Designing a nanobody against release factor glutamine methyltransferase

The target was release factor glutamine methyltransferase: MRVISGKAKGHKLKTIEGFQTRPTTDRIKETLFNMIAFDLPQCQFLDLFSGSGAIGIEALSRGAQQCIFVEKSKKACEIIIENLEHTKLQQYAVLLQKDVEEALSLLKLQQKKFDIIFLDPPYQSVLAEEVCSKIVEYGLLKQQGYIIWERSAQIQRKEICGLNMVKEKNYKTTVMTFLALEEKEV

The starting nanobody, numbered sequentially along its chain, was: QVQLQESGGGLVQAGGSLRLSCAASEHLDSFLILGWFRQAPGKEREFVAAIITSTGSTYYADSVKGRFTISRDNAKRTQYLQMSSLKPEDTAVYYCAASQILNLKLPPADYLYWGQGTQVTVSS

This is the structural model for those sequences.
């Protein structure tokens, strides 16, 4: 997998052990970042379930002011660190070696707010709903911000209190769902 | 829980050297980053040095770069701060720190575990 554009364009990224296929992921990443390109400069980006950090690193390369990476796995955190140092983006990164619930609680305590929050959880339907509900409850999304939820096309999207779907893109087996804060009534 | 204990502080003449040690109750690789901070009387705690456990990369405050060296010994669960060419303005309480949060802007708030501190006094 490579950084597609920006400050670190062309740098190869280490991947988590056990991933062997990358062409579809690179294409989806390119399409996603082309859609959000205008929102990236100077943005506050949150990469939940970061894995190798490929999403957050692309955001930093394209001008995000900061990316916070959340990853519970020590081995994945080590890969994120190596990738950040190789791309020379480490000064713009914060890495939380925590499960997502602990990380969201800490970010609430620190009064953090994000322009873009990305999530690709391993148990997408149930965990994604819980995470999105916590994001709303904890006030972690800026008023003009949005959540990007990557899921399998076979997983049915459920409504999430406090969030509206504002855009959805389908790529055969993958769906990217964009969620924004509901406008308050009365 | 995680415990950090500094040792090696003391009184030293300007131009002298001192090595601080920080023993941890856990293996050092259970943290993402290890560091040293210092606090002079009436001042805020300030960053001194850090080392990333997985890569060994080191970072230093401009005021100590070239004079201080952070290192570690995983077998002894100990990190070190070797201080040389000491100046009176290096006088402070020195704290070791460790975290599972990595932030290279190195604010004290992102360090989860702290030692009790050891006094370093540099006389002229």

All structures and outcomes here are computational predictions, untested by experiment.

The first variant carried L102→E in the binder's CDR3, and its predicted target engagement fell far below that of the starting design. L102 had rested against target I81 and made a backbone-to-backbone hydrogen bond with target L95. With glutamate there, the binder could not be placed reliably on the target. The likely cause was the cost of burying a charge against a hydrophobic surface. The starting design remained the current lead.

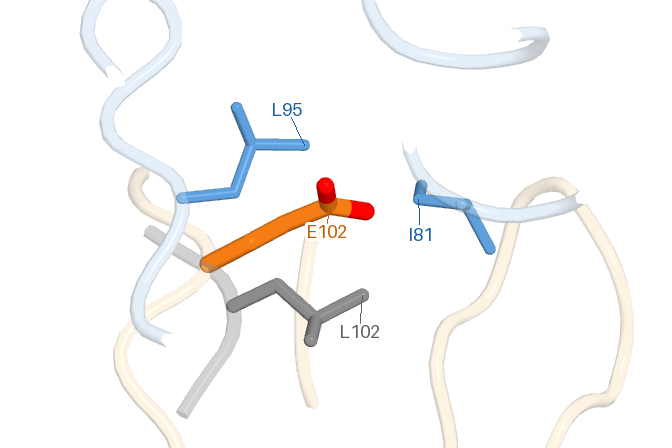
Binder edit L102→E is shown with the old side chain in gray, the new one in orange, and target I81 and L95 in blue. The close-ups each come from a single predicted structure, whose polar contacts are dashed; the text counts only contacts that most of the models share.

With I33→P in CDR1, modelled affinity was lower than the current lead's, and the edit was dropped. Neither residue kept a steady contact with the target, so contacts did not explain the loss. Proline restricts the backbone and lacks an amide hydrogen, which may have disturbed the loop's shape.

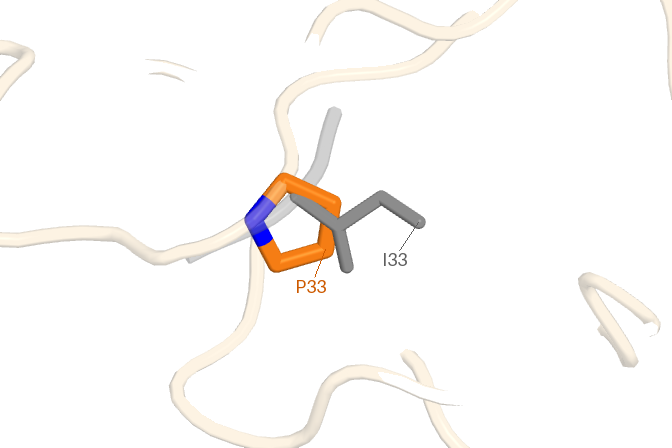
Binder edit I33→P is shown, with no target residue near enough to draw.

In the model, I101→W in CDR3 left the nanobody much worse at binding. Isoleucine had lain against target L96 and K98. Tryptophan kept L96, lost K98 and reached the target's helical residues L106 and Q110, while binder Y59 gained a hydrogen bond to target E85. The large ring may have shifted the binder out of a better fit, so the new contacts were no sign of progress. I101 stayed.

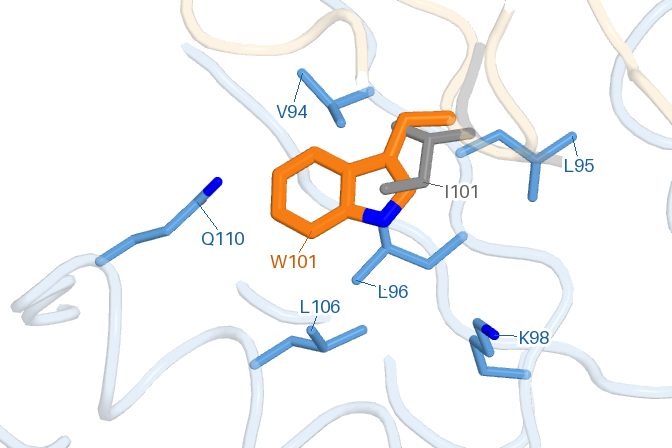
Binder edit I101→W is shown with target residues including L96, K98, L106 and Q110.

The D29→N variant, in CDR1, was predicted to bind about as well as the current lead. Both residues hydrogen-bonded to target K74 through the backbone, which probably explained why removing the negative charge mattered little. Binder Q100 also gained a contact with target Q97, but the edit was not kept.

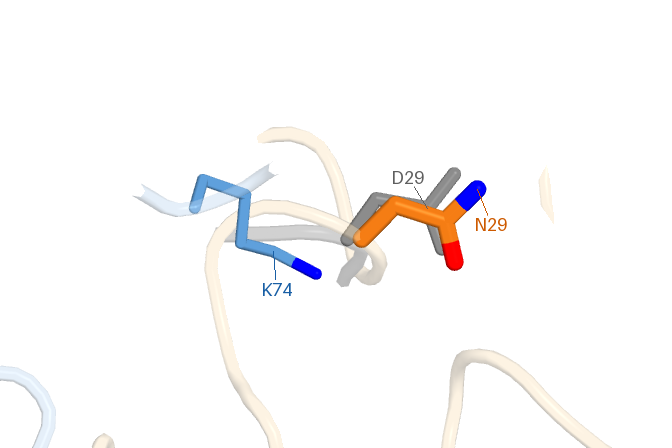
Binder edit D29→N is shown beside target K74.

Checked computationally, N103→Y in CDR3 looked like a large downgrade and was discarded. Tyrosine touched V94 on the target's strand, as asparagine had. Elsewhere, binder Y59 gained a hydrogen bond to target Q90, and binder Y111 met target L106 and Q110. These changes suggested that the binder had repositioned to accommodate the ring.

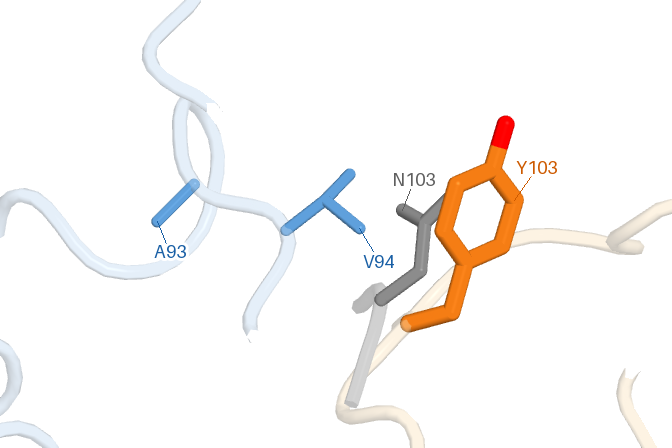
Binder edit N103→Y is shown with target A93 and V94.

With Q100→N in CDR3, predicted affinity rose above the current lead's. Glutamine had made a backbone-to-backbone hydrogen bond with target Q97. Asparagine preserved it, added another hydrogen bond to Q97 and packed against that residue. Binder K105 also gained a hydrogen bond to the backbone of target Q91. Being one methylene shorter may have placed the amide better against the strand. This variant became the current lead.

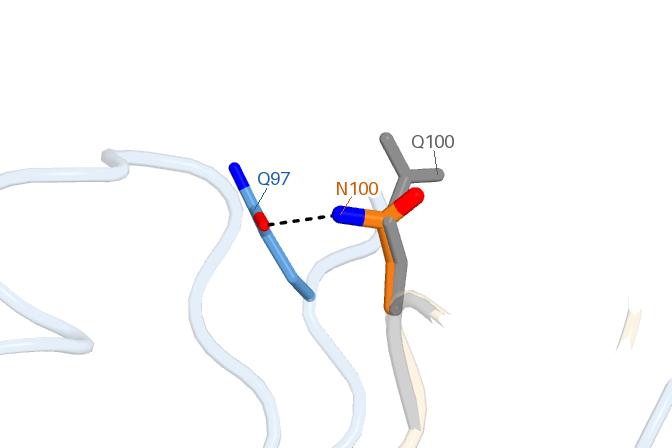
Binder edit Q100→N is shown beside target Q97.

The edit S30→D in CDR1 gave computed target engagement comparable to the current lead's. Serine had only grazed target K74 and Q97, and aspartate grazed Q97 alone. No salt bridge to the lysine appeared, perhaps because the position was too peripheral. S30 was retained.

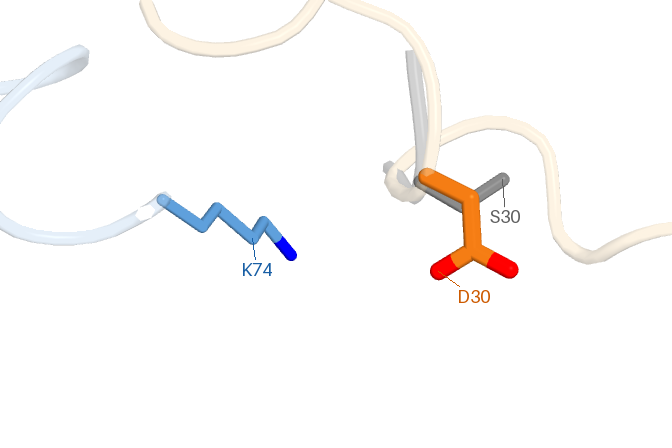
Binder edit S30→D is shown near target K74.

For L106→F in the binder's CDR3, modelled affinity was higher than the current lead's. The contacts did not account for this: neither residue touched the target consistently, and binder N100 lost its additional hydrogen bond to target Q97. Phenylalanine might have supported the loop from within the nanobody, though that was conjecture. This variant, carrying N100 and F106, became the current lead.

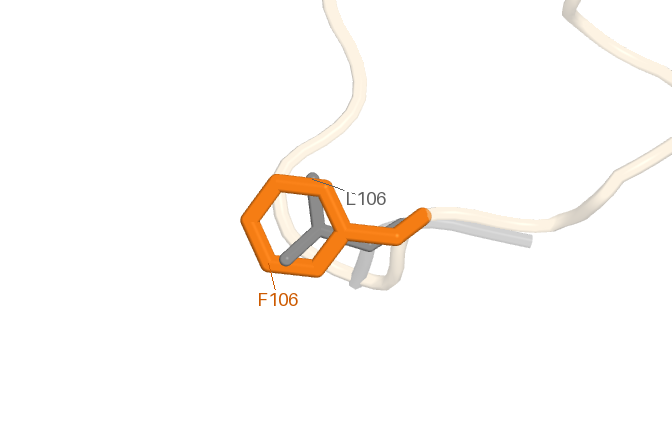
Binder edit L106→F is shown, with no target residue within drawing range.

In the model, L104→I in CDR3 left binding no better or worse. Leucine had lain against target Q90. Isoleucine touched both Q90 and Q91, and binder N100 recovered its additional bond to target Q97. The two similarly sized aliphatic side chains seemed interchangeable here, and L104 stayed.

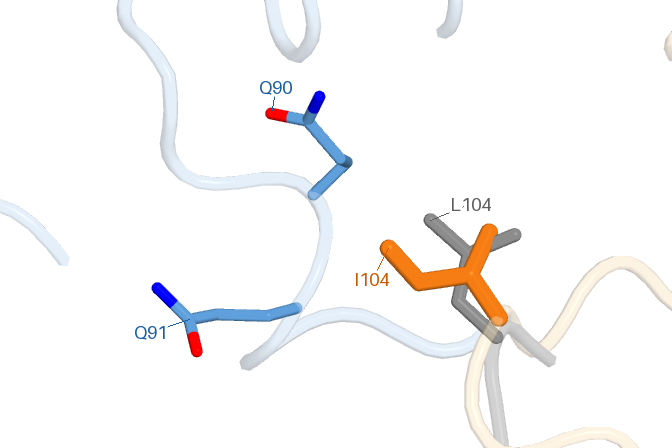
Binder edit L104→I is shown with target Q90 and Q91.

The D29→W variant was expected to bind much like the current lead and was not adopted. The backbone hydrogen bond to target K74 disappeared, and tryptophan found no lasting contact in its place. That bond therefore seemed to contribute little, as is common at an interface's edge, where water competes for polar groups.

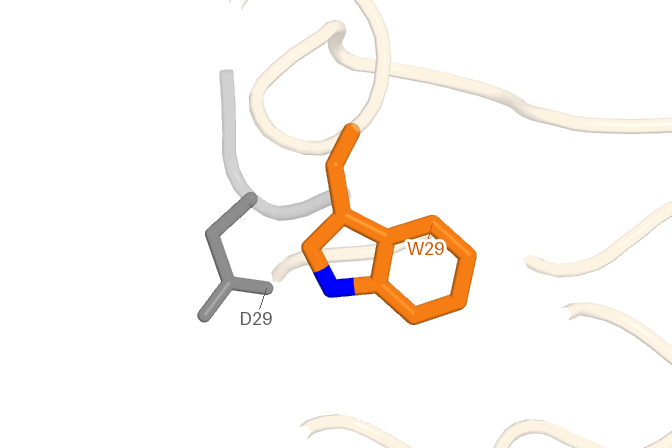
Binder edit D29→W is shown with the old binder laid onto the new pose and no target residue close enough to draw.

In silico, K105→R in CDR3 looked like a wash. In the current lead, lysine only brushed target Q66 and Q91, and arginine held no steady contact at all. Exchanging positive side chains at such a loosely engaged position apparently changed little. K105 was retained.

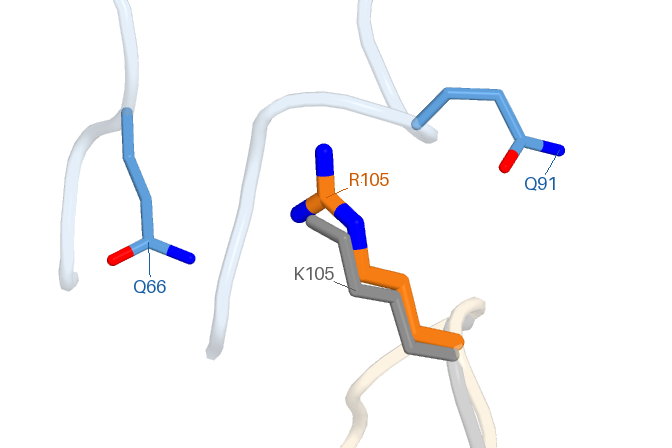
Binder edit K105→R is shown near target Q66 and Q91.

With N103→S, predicted affinity sank below the current lead's, and the edit was rejected. Serine still touched target V94, so the contacts offered no clear explanation. Taken with the earlier tyrosine, the result suggested that asparagine's intermediate size or its amide suited this site better than either a small hydroxyl side chain or a large ring.

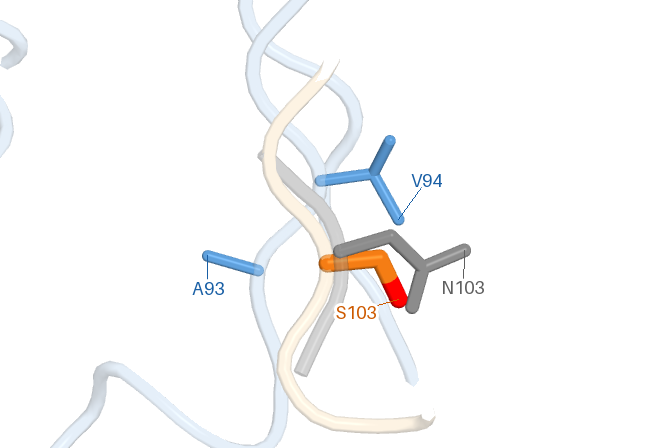
Binder edit N103→S is shown with target A93 and V94.

The edit L102→M had little effect on computed target engagement. Methionine kept both the packing against target I81 and the backbone pairing with target L95. Unlike glutamate, it was uncharged and hydrophobic, which probably let it stand in for leucine. The current lead was unchanged.

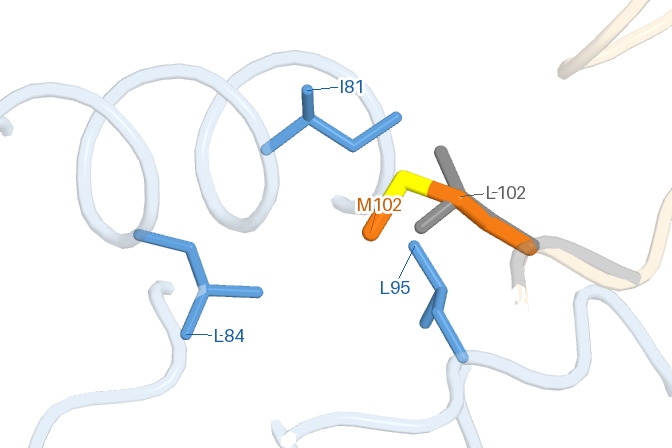
Binder edit L102→M is shown with target I81, L84 and L95.

For S30→W, modelled affinity was about the same as the current lead's. Serine made only glancing contact with target K74, and even tryptophan merely skimmed K74 and Q97. Like aspartate before it, the ring seemed to find room here but nothing useful to grip. It was not carried forward.

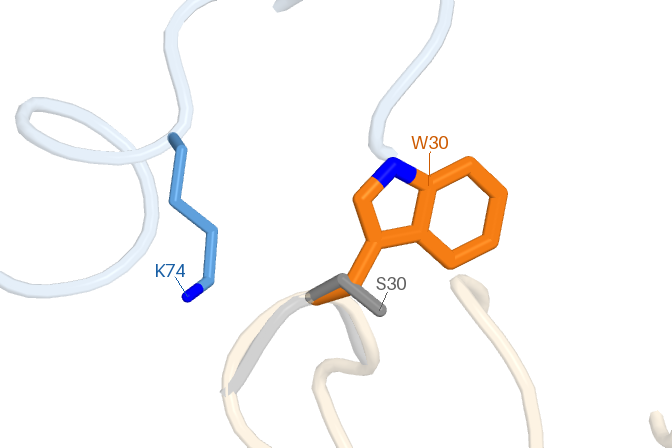
Binder edit S30→W is shown near target K74.

The edit N103→Y, now made alongside binder N100 and F106, left the nanobody far worse at binding in the model. Contact with target V94 persisted, binder Y111 again met target L106 and Q110, and binder Y59 hydrogen-bonded to target E85. However, binder N100 lost its packing against target Q97, as did binder I101 against target K98. The ring may have levered CDR3 out of its close fit along the strand. N103 stayed.

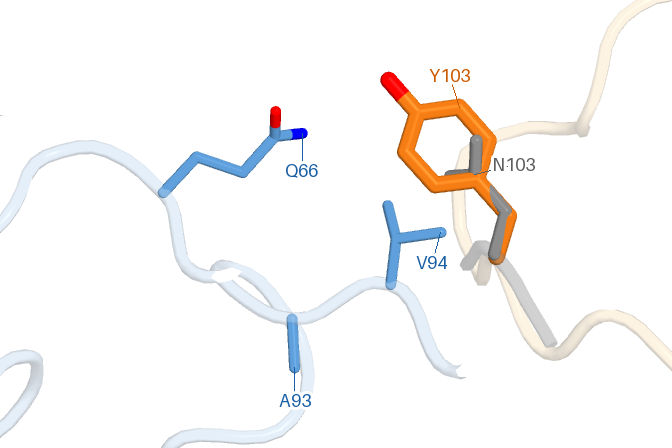
Binder edit N103→Y is shown with target Q66, A93 and V94.

The L102→I variant was predicted to bind about as well as the current lead. Isoleucine preserved the contact with target I81 and the backbone bond to target L95, and also packed against L95. Binder L32 gained a contact with target C77. As with methionine, hydrophobic character seemed to matter more than exact shape, and leucine was retained.

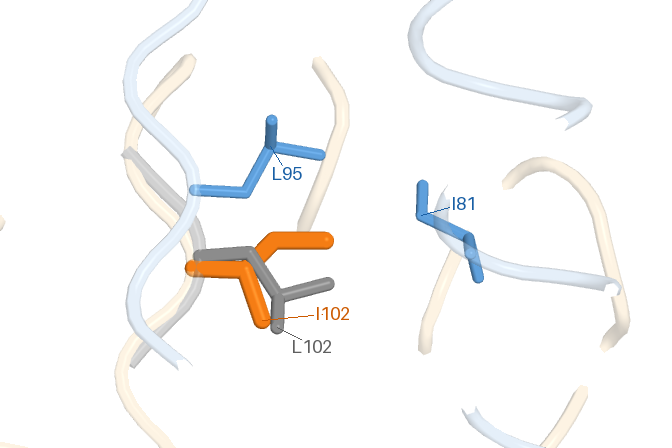
Binder edit L102→I is shown with target I81 and L95.

By computation, L32→Y in CDR1 was a large downgrade. Leucine had sat against target L95 and Q97. Tyrosine left L95, touched target C77, I81 and Q97, and hydrogen-bonded to Q97. Meanwhile, binder I52, S54 and N100 lost their packing against target I81, E78 and Q97, respectively. The larger side chain probably wedged against the target's helix and displaced CDR2. The edit was dropped.

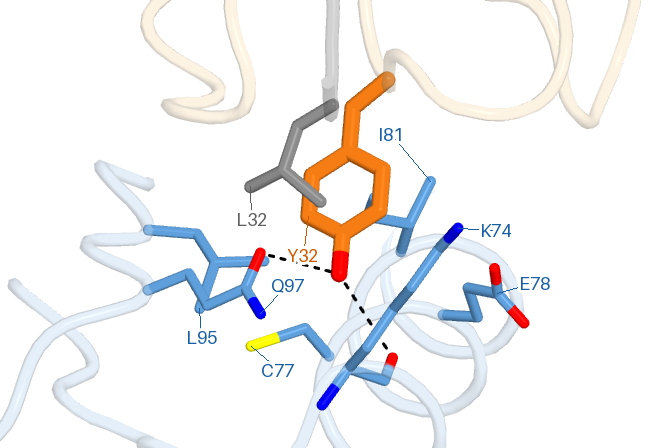
Binder edit L32→Y is shown with target residues including C77, I81, L95 and Q97.

With L104→E, expected affinity fell below the current lead's. Glutamate kept leucine's contact with target Q90, and binder N100 regained its additional bond to target Q97, but the new carboxylate lay close to target E85. Since neutral isoleucine had been tolerated, repulsion between like charges was a plausible cause. L104 stayed.

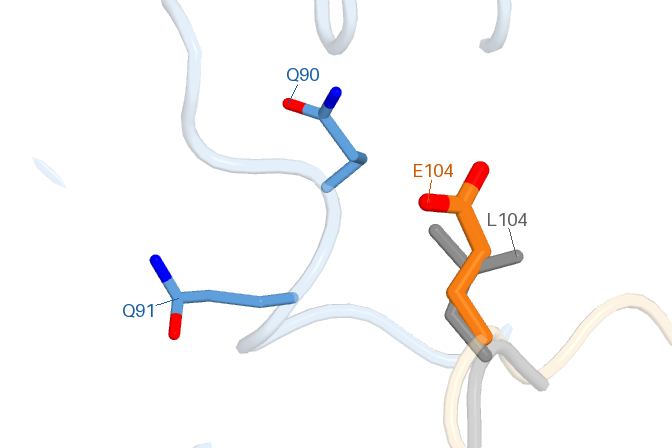
Binder edit L104→E is shown with target Q90 and Q91.

The best design overall combined Q100→N and L106→F. Its interface was modelled with confidence, and it was predicted to bind far better than the starting nanobody.

Its sequence was: QVQLQESGGGLVQAGGSLRLSCAASEHLDSFLILGWFRQAPGKEREFVAAIITSTGSTYYADSVKGRFTISRDNAKRTQYLQMSSLKPEDTAVYYCAASNILNLKFPPADYLYWGQGTQVTVSS

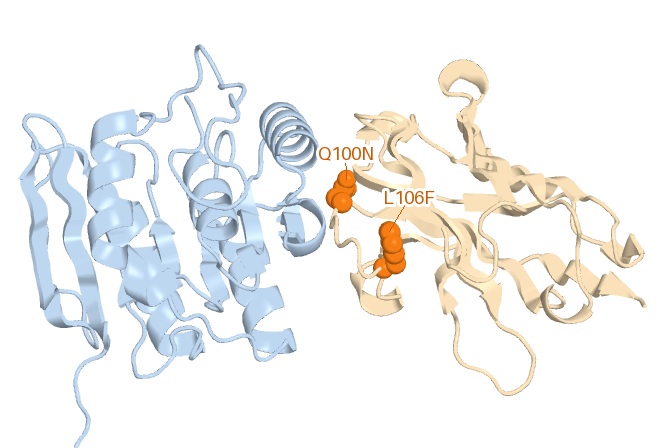
The whole final complex is shown with the target in pale blue, the binder in pale orange, and the edited binder side chains N100 and F106 as orange spheres.

Against this target, the predictions favored a CDR3 running along the strand from target V94 to Q97, held by backbone hydrogen bonds from binder positions 100 and 102. In the binder, asparagine was preferred to glutamine at 100, isoleucine to tryptophan at 101, and asparagine to both serine and tyrosine at 103. Position 102 suited a medium-sized hydrophobic side chain facing target I81, whether leucine, isoleucine or methionine, and 104 accepted leucine or isoleucine. Phenylalanine was favored at binder position 106 despite making no steady target contact.

The favored design also kept binder L32 against the target's strand and CDR2 against its helix. There, binder I52 and S54 met target I81 and E78, and binder T55 and S57 hydrogen-bonded to target E85, although no edit tested those CDR2 residues. Binder positions 29, 30 and 105 tolerated the edits tried without benefit. The predictions disfavored negative charge at 102 or 104, proline at 33, and large aromatic rings at 32, 101 or 103, even when those rings brought new contacts.